Substitutions in a nanobody designed against a Vibrio anguillarum pentapeptide repeat protein

The target is a pentapeptide repeat-containing protein from Vibrio anguillarum, possibly a single domain of it. The site is a largely hydrophobic patch of strands and loops toward the C-terminal end of this sequence.

Target sequence: MDFTNSKLFELKFQDSKLVGVDWTKATWPVYHSDFELSFKRCILNDSSFFGLTLNELVLDECKLHDVDFREGNFAGSIMIYSDF

Starting nanobody: QVQLVESGGGLVQPGGSLRLSCAASGSIFSTNAYGWYRQAPGKQRELVAHILNLLLPIYADSVKGRFTISRDNAKNTVYLQMNSLKPEDTAVYYCNEAERRGGFVVISDRPPDGSWGQGTQVTVSS

In silico complex, binder last:
Amino acid sequence: MDFTNSKLFELKFQDSKLVGVDWTKATWPVYHSDFELSFKRCILNDSSFFGLTLNELVLDECKLHDVDFREGNFAGSIMIYSDF
Amino acid sequence: QVQLVESGGGLVQPGGSLRLSCAASGSIFSTNAYGWYRQAPGKQRELVAHILNLLLPIYADSVKGRFTISRDNAKNTVYLQMNSLKPEDTAVYYCNEAERRGGFVVISDRPPDGSWGQGTQVTVSS
């Protein structure tokens, strides 16, 4: 059985107020190269993604004031119509 | 920086079709997103479409269903197929790379700052 290029994990947030959330404390899937994390119309102000590697992060119509993306790797991630 | 050259414009009657090309030279084409923009006389440059490597294309509402953006990574070229053309589509069409911020590819209505090519004129008139 071949799982080449299959996505094994998806997490989607929509229309959510997620202010000041420390995402570095979440339990992230181990050994996933192509998992999807997306936020649509979410308020993420003051949240932290410090030091995370998220290569398929989608931020769609989000508010992102004072979000900490330092020391992370977000190559491949996308911001769509978001307030940065 | 990638150099981008637009071509394929011309004069066409309403209802007609044109295919625009955006040829990239030299650099890393396959790792970025590209967009088509247009500027009509007396108006600001506006987004027409974006193409992303792994996601569905994004279109301005005014062109949905009529325009199709595509890319050929082997030829380092982005295309815009324009069908059912209307006089209001008359503009100079430009392509450009999507803006990057903090490692993210940024897609918005605001055209990127920086350099632009000469564009290709599309005129839709009887």

Residues are numbered sequentially along each chain, not by an antibody scheme. At the start, the nanobody's CDR3 pairs backbone to backbone with target Ser77, Met79 and Tyr81, while its CDR2 rests against target Ile78 and Ile80. All structures and outcomes here are computed, and only experiments could confirm them. Each mutant is built from, and compared with, the best design so far, called the incumbent. Substitutions always refer to the nanobody.

1. What happens with Leu52 to Lys in CDR2 and Gly102 to Lys in CDR3? Result: The mutant ranks about level with the starting design, which remains the incumbent. Lys52 lies against target Ile78 as leucine did, plausibly using the hydrocarbon part of its side chain. Position 102 trades a faint contact with target Phe74 for one with Phe69. Nanobody Val105 gains contact with target Ile78, while nanobody Ile107 loses target Ile80.

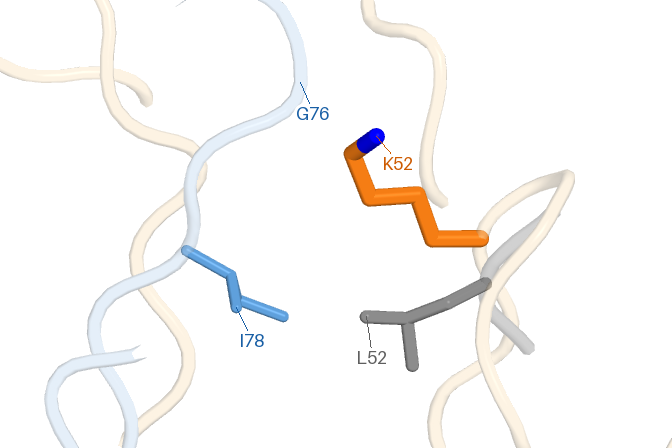
Leu52 to Lys is shown near target Gly76 and Ile78, with the old side chain gray, the new one orange and target residues blue. In every panel, a dashed line is a polar contact in that particular model; the description keeps to bonds found in a majority of the models.

2. How does the design fare with Gly102 to Phe and Asp109 to Pro, both in CDR3? Result: The pair is predicted to improve binding, and this mutant becomes the incumbent. Where glycine only grazed target Phe74, Phe102 sits against target Phe69. Pro109 gives up the aspartate's hydrogen bond to target Tyr81 but stays against that residue. Both new rings suit aromatic neighbours, though their contributions cannot be separated.

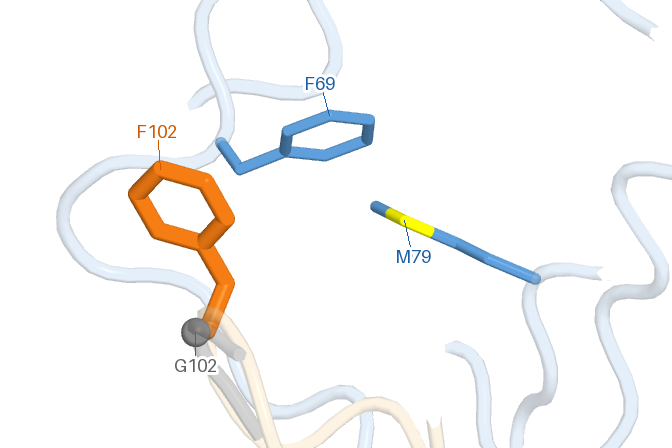
Gly102 to Phe is shown with target Phe69 and Met79.

3. What follows from Leu56 to Arg and Pro57 to Thr in CDR2, with Ser108 to Asp and Gly114 to Ala in CDR3? Result: The modelled interface improves, and all four substitutions pass into the new incumbent. Leu56 had no lasting target contact, whereas the long Arg56 donates a hydrogen bond to the backbone of target Gly76. Asp108 brushes target Ser82 as well as Tyr81, and positions 57 and 114 stay out of steady contact. The new bond is a plausible contributor, but it is not tested alone.

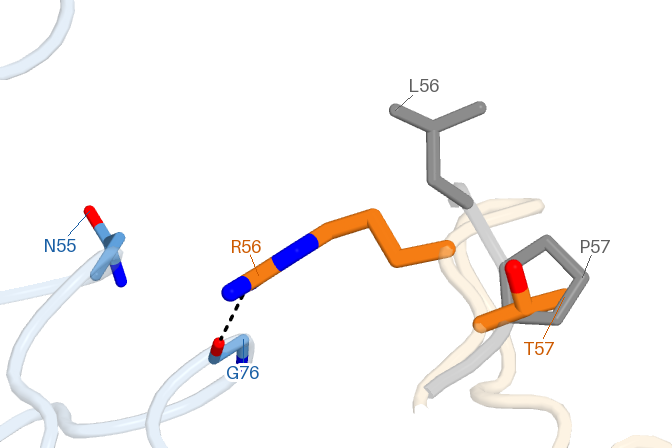
Leu56 to Arg and Pro57 to Thr are shown near target Asn55 and Gly76, with the old binder laid onto the new pose.

4. What is the effect of Phe102 to Tyr and Val105 to Phe in CDR3? Result: Predicted binding is essentially unchanged, so the incumbent stays. Tyr102 meets target Phe69 just as phenylalanine did. Phe105 keeps the backbone hydrogen bonds to target Ser77 and Met79 and adds contact with Gly76 and Ile78, which nanobody Ile107 now also reaches. These extra contacts bring no evident gain.

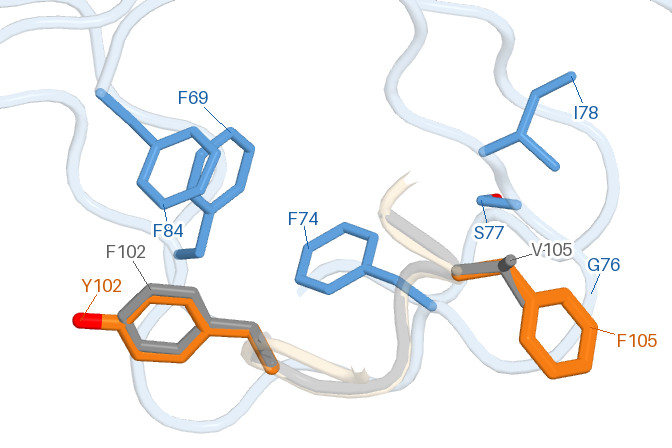
Val105 to Phe and Phe102 to Tyr are shown with target Phe69, Phe74, Gly76, Ser77, Ile78 and Phe84.

5. What comes of Leu52 to Phe in CDR2 with Arg110 to Met in CDR3? Result: This mutant is expected to be a weaker binder and is set aside. Phe52 preserves the contact with target Ile78. In the incumbent, Arg110 lies against target Tyr81 and forms a salt bridge with target Asp83, and the uncharged methionine does neither. That loss is the likelier cause, although the bulkier ring at 52 may also count.

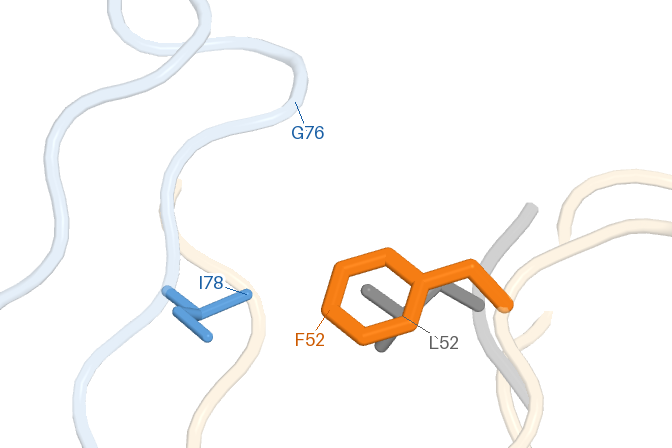
Leu52 to Phe is shown beside target Gly76 and Ile78.

6. How do Phe102 to Trp, Phe104 to Leu, Pro109 to Thr and Arg110 to Ile act together in CDR3? Result: The mutant ranks worse and is dropped. Phe104 nestles among target Leu57, Leu59, Phe69, Phe74, Ser77, Ile78 and Met79, and the smaller leucine no longer reaches Leu57, Leu59 or Ile78. Thr109 only skims target Tyr81, and Ile110 loses both Tyr81 and the salt bridge. Trp102 still contacts target Phe69 and nanobody Arg100 gains a hydrogen bond to the target Ala75 backbone, apparently without making up for the losses.

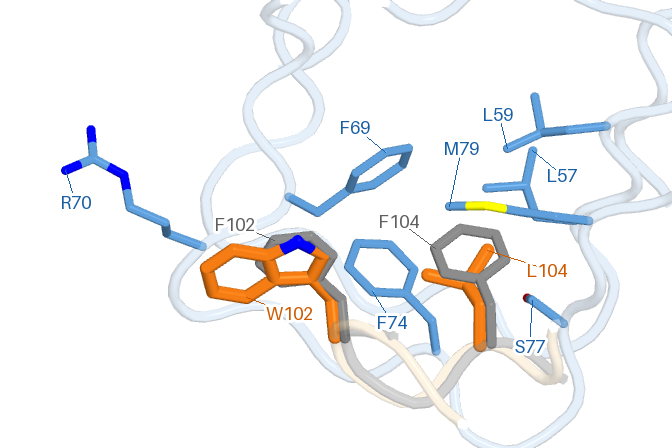
Phe104 to Leu and Phe102 to Trp are shown with target Leu57, Leu59, Phe69, Arg70, Phe74, Ser77 and Met79.

7. What do Gly103 to Leu and Val105 to Arg do in CDR3? Result: They are predicted to impair binding severely, and neither is kept. The mutant cannot be placed reliably on the target, so its contacts are unknown. In the incumbent, Gly103 skirts the target stretch from Phe74 to Ser77, and Val105 pairs with the target backbone. A side chain at 103 might crowd the loop, or arginine might suit the hydrophobic surroundings poorly.

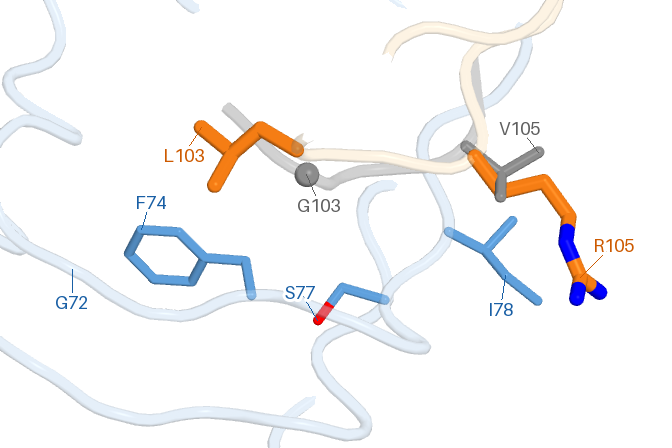
Val105 to Arg and Gly103 to Leu are shown with target Gly72, Phe74, Ser77 and Ile78.

8. What about Gly103 to Pro, Phe104 to Leu, Ile107 to Leu and Pro109 to Asn, all in CDR3? Result: The mutant ranks far worse, with no dependable binding position, and the incumbent stands. The substitutions affect the ring in the hydrophobic pocket, the contact with target Tyr81, and Ile107, which pairs with the backbone of target Met79 and Tyr81. Proline also restricts a backbone that glycine left flexible. No single cause can be picked out.

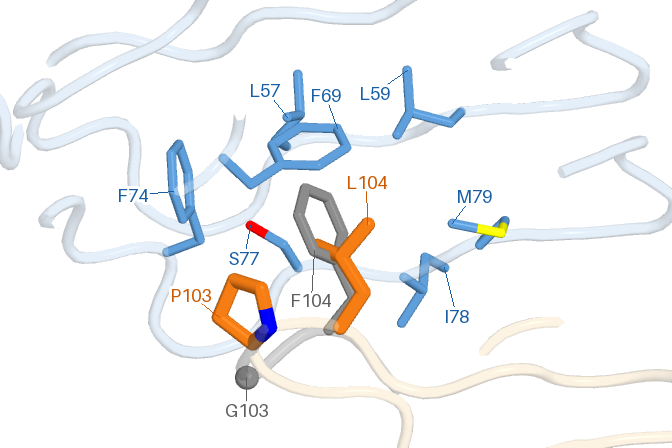
Phe104 to Leu and Gly103 to Pro are shown with target Leu57, Leu59, Phe69, Phe74, Ser77, Ile78 and Met79.

9. Where do Phe104 to His and Asp108 to Ser in CDR3 leave the design? Result: The modelled interface deteriorates sharply, and the mutant is discarded. His104 keeps target Phe69, Phe74 and Met79 and forms a hydrogen bond with Ser77, but loses Leu57, Leu59 and Ile78. Ser108 loses a faint contact with target Ser82, and nanobody Arg100 bonds to the target Ala75 backbone. A smaller, polar ring is probably a poor match for this oily pocket, even with a new hydrogen bond.

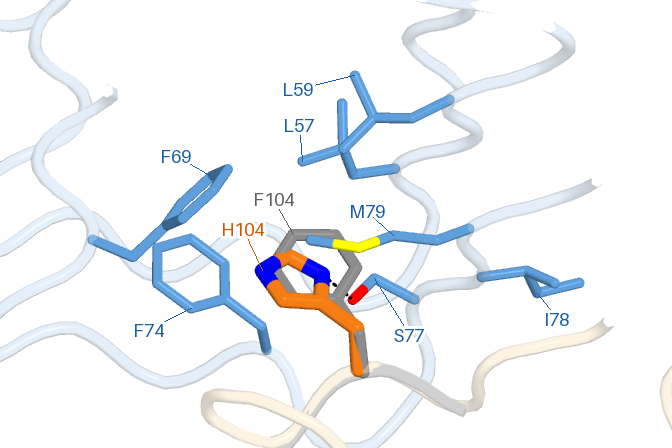
Phe104 to His is shown among target Leu57, Leu59, Phe69, Phe74, Ser77, Ile78 and Met79.

10. How does CDR3 respond to Arg101 to Met, Phe104 to Leu, Ile107 to Tyr and Asp108 to Leu? Result: A much weaker binder is expected, so the incumbent is retained. The incumbent's Arg101 lies against target Phe84 and its Ile107 against target Ile80, but the mutant's placement is too uncertain to show what survives. Leu104 was compatible with a defined complex in mutant 6, which suggests that the other substitutions share responsibility.

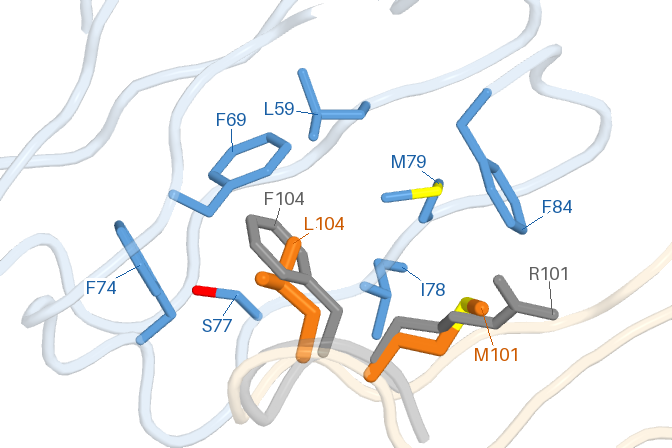
Phe104 to Leu and Arg101 to Met are shown with target Leu59, Phe69, Phe74, Ser77, Ile78, Met79 and Phe84.

11. What if CDR3 takes Phe102 to Gly, Gly103 to Asn, Phe104 to Lys and Val105 to Ile? Result: The set is predicted to impair binding greatly and is not adopted. No trustworthy arrangement of the complex emerges. Both rings that met target Phe69 are gone, and a lysine in the hydrophobic pocket would bury a charge, a plausible penalty among several.

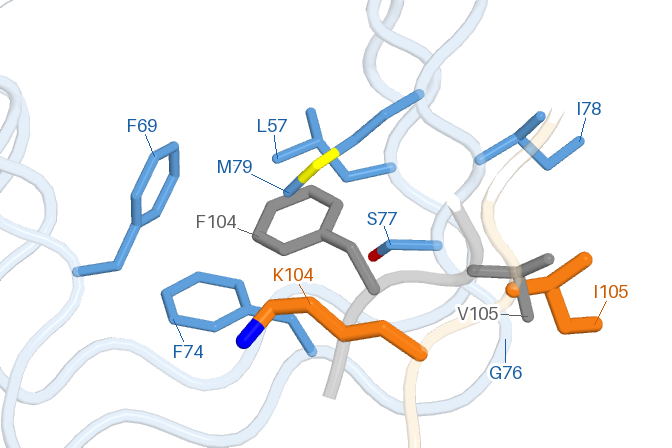
Phe104 to Lys and Val105 to Ile are shown with target Leu57, Phe69, Phe74, Gly76, Ser77, Ile78 and Met79.

12. What is the outcome of Leu52 to Ile in CDR2, with Arg101 to Tyr, Val106 to Gly and Asp108 to Ser in CDR3? Result: This mutant ranks far below the incumbent and is left behind. Its position on the target is unresolved, so contacts cannot explain the fall. Val106 only grazed target Met79, but valine favors an extended strand, and glycine could loosen the segment that pairs with the target. Replacing Arg101 beside target Phe84 may matter too.

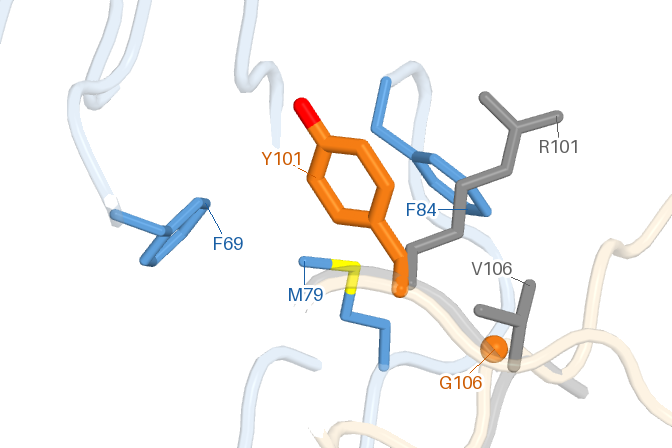
Arg101 to Tyr and Val106 to Gly are shown with target Phe69, Met79 and Phe84.

13. How do Phe104 to Trp and Ile107 to Ser in CDR3 compare with the incumbent? Result: The modelled interface deteriorates markedly, and neither is carried forward. Trp104 touches the same target residues as phenylalanine. Ser107 keeps its backbone bonds but contacts target Ile78 instead of Ile80. Nanobody Leu47, His50 and Leu52 gain contacts with target Ile80, Ile78 and Gly76, respectively. The contacts alone do not account for so large a drop, though an oversized ring or the loss of hydrophobic bulk at 107 could.

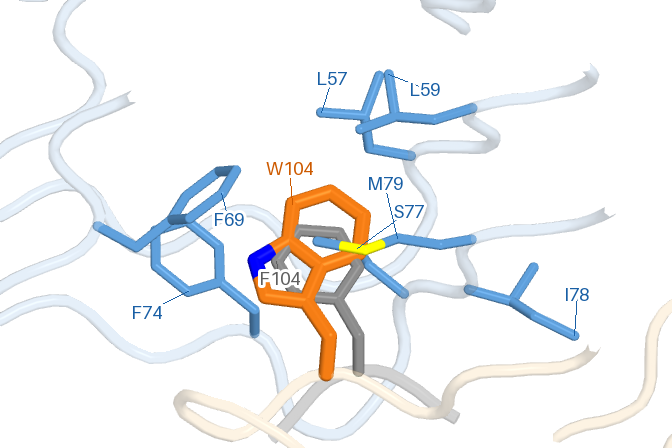
Phe104 to Trp is shown among target Leu57, Leu59, Phe69, Phe74, Ser77, Ile78 and Met79.

14. What happens when CDR3 carries Phe102 to Asn and Gly103 to Tyr? Result: The mutant is expected to be a weaker binder, and the incumbent holds. Asn102 loses target Phe69 and merely brushes Phe74. Tyr103 settles against target Asn73 and Phe74, so a large side chain can be accommodated here, but its contacts seem not to replace those of the ring at 102.

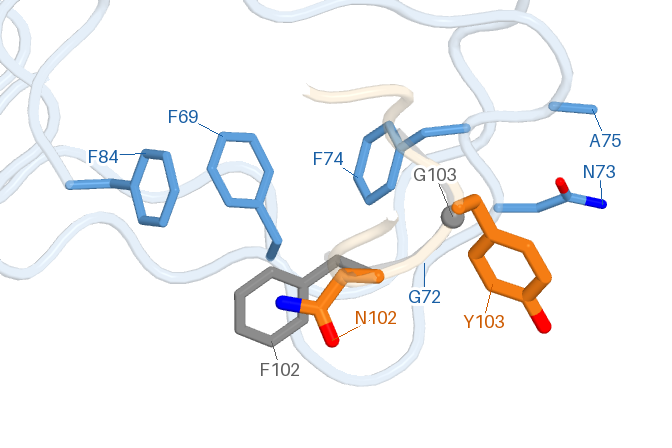
Gly103 to Tyr and Phe102 to Asn are shown with target Phe69, Gly72, Asn73, Phe74, Ala75 and Phe84.

15. What do Arg101 to His, Gly103 to Lys, Phe104 to Leu and Pro109 to Gln bring to CDR3? Result: The mutant ranks much worse and is not kept. The replaced residues faced target Phe84, the loop around Gly76, the hydrophobic pocket and Tyr81. Disturbing them together may undermine the whole fit, but no reliable complex is available to show how.

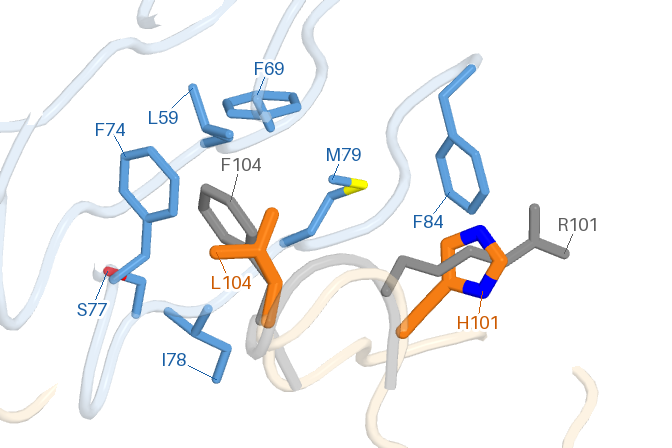
Phe104 to Leu and Arg101 to His are shown with target Leu59, Phe69, Phe74, Ser77, Ile78, Met79 and Phe84.

16. What is the effect of Arg56 to Ser in CDR2 and Asp108 to Glu in CDR3? Result: The pair is predicted to impair binding, so the incumbent continues. Ser56, presumably too short, loses the hydrogen bond to the target Gly76 backbone. Glu108 grazes target Tyr81 but no longer Ser82, and nanobody Ile58 gains contact with target Ile80. This fits a useful role for Arg56, though position 108 changes here as it did in mutant 3.

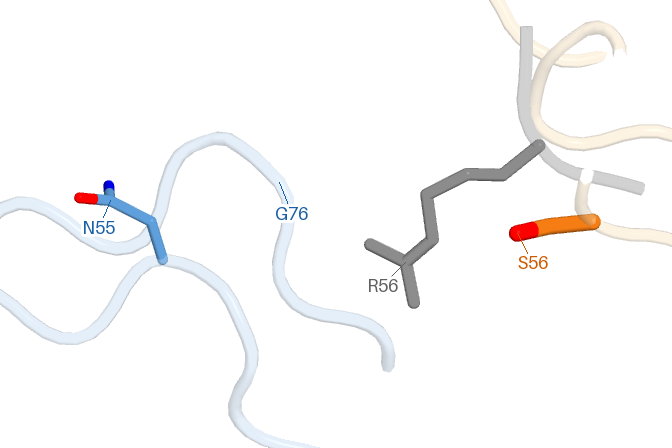
Arg56 to Ser is shown near target Asn55 and Gly76.

17. How does the design fare with Val106 to Ile and Pro111 to Ser in CDR3? Result: The mutant is expected to be a stronger binder and becomes the incumbent. Valine hardly reached target Met79, whereas Ile106 rests against both Met79 and Phe84, and nanobody Ile107 adds contact with target Ile78. Position 111 has no steady contact before or after. Isoleucine probably fills more space while keeping valine's strand preference, although an indirect effect of Ser111 remains possible.

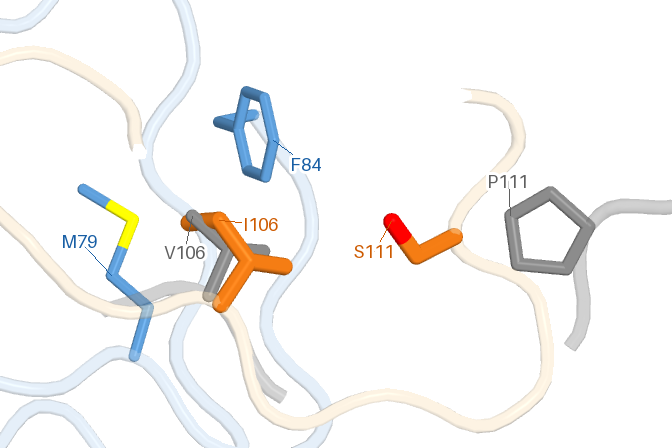
Val106 to Ile and Pro111 to Ser are shown with target Met79 and Phe84.

Mutant 17 is the best design overall. It combines the substitutions of mutants 2, 3 and 17, ranks far better than the start, and has a confidently predicted interface.

Final nanobody: QVQLVESGGGLVQPGGSLRLSCAASGSIFSTNAYGWYRQAPGKQRELVAHILNLLRTIYADSVKGRFTISRDNAKNTVYLQMNSLKPEDTAVYYCNEAERRFGFVIIDPRSPDASWGQGTQVTVSS

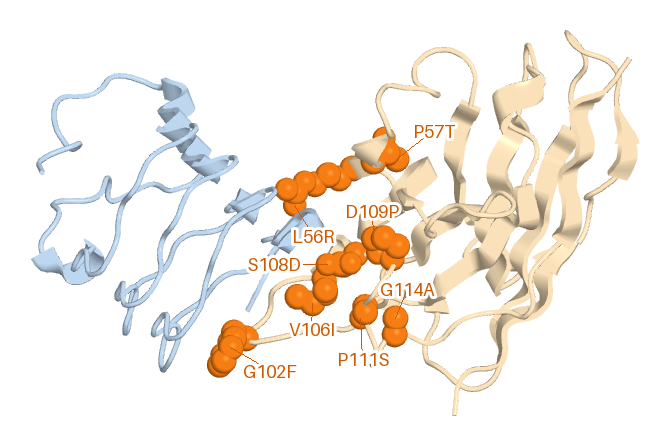
The whole final complex is shown with the target pale blue, the nanobody pale orange and side chains that differ from the start as orange spheres.

For this target, the predictions favor an extended CDR3 whose residues 105 and 107 pair with the backbone of target Ser77, Met79 and Tyr81. Beside that strand they favor Phe104 in the hydrophobic pocket, an aromatic ring at 102 against target Phe69, Ile106 against target Met79 and Phe84, and Ile107 against target Ile78 and Ile80. Around this core, Arg56 bonds to the target Gly76 backbone, Arg101 meets target Phe84, Leu52 meets target Ile78, and Pro109 and framework Leu47 meet target Tyr81.

The predictions argue against smaller, larger or polar replacements for Phe104, and against replacing Gly103, Arg101 or Ile107. They also favor keeping Arg110, although its salt bridge is not among the final model's main contacts. Every mutant changes several residues, so these preferences are inferences from combinations.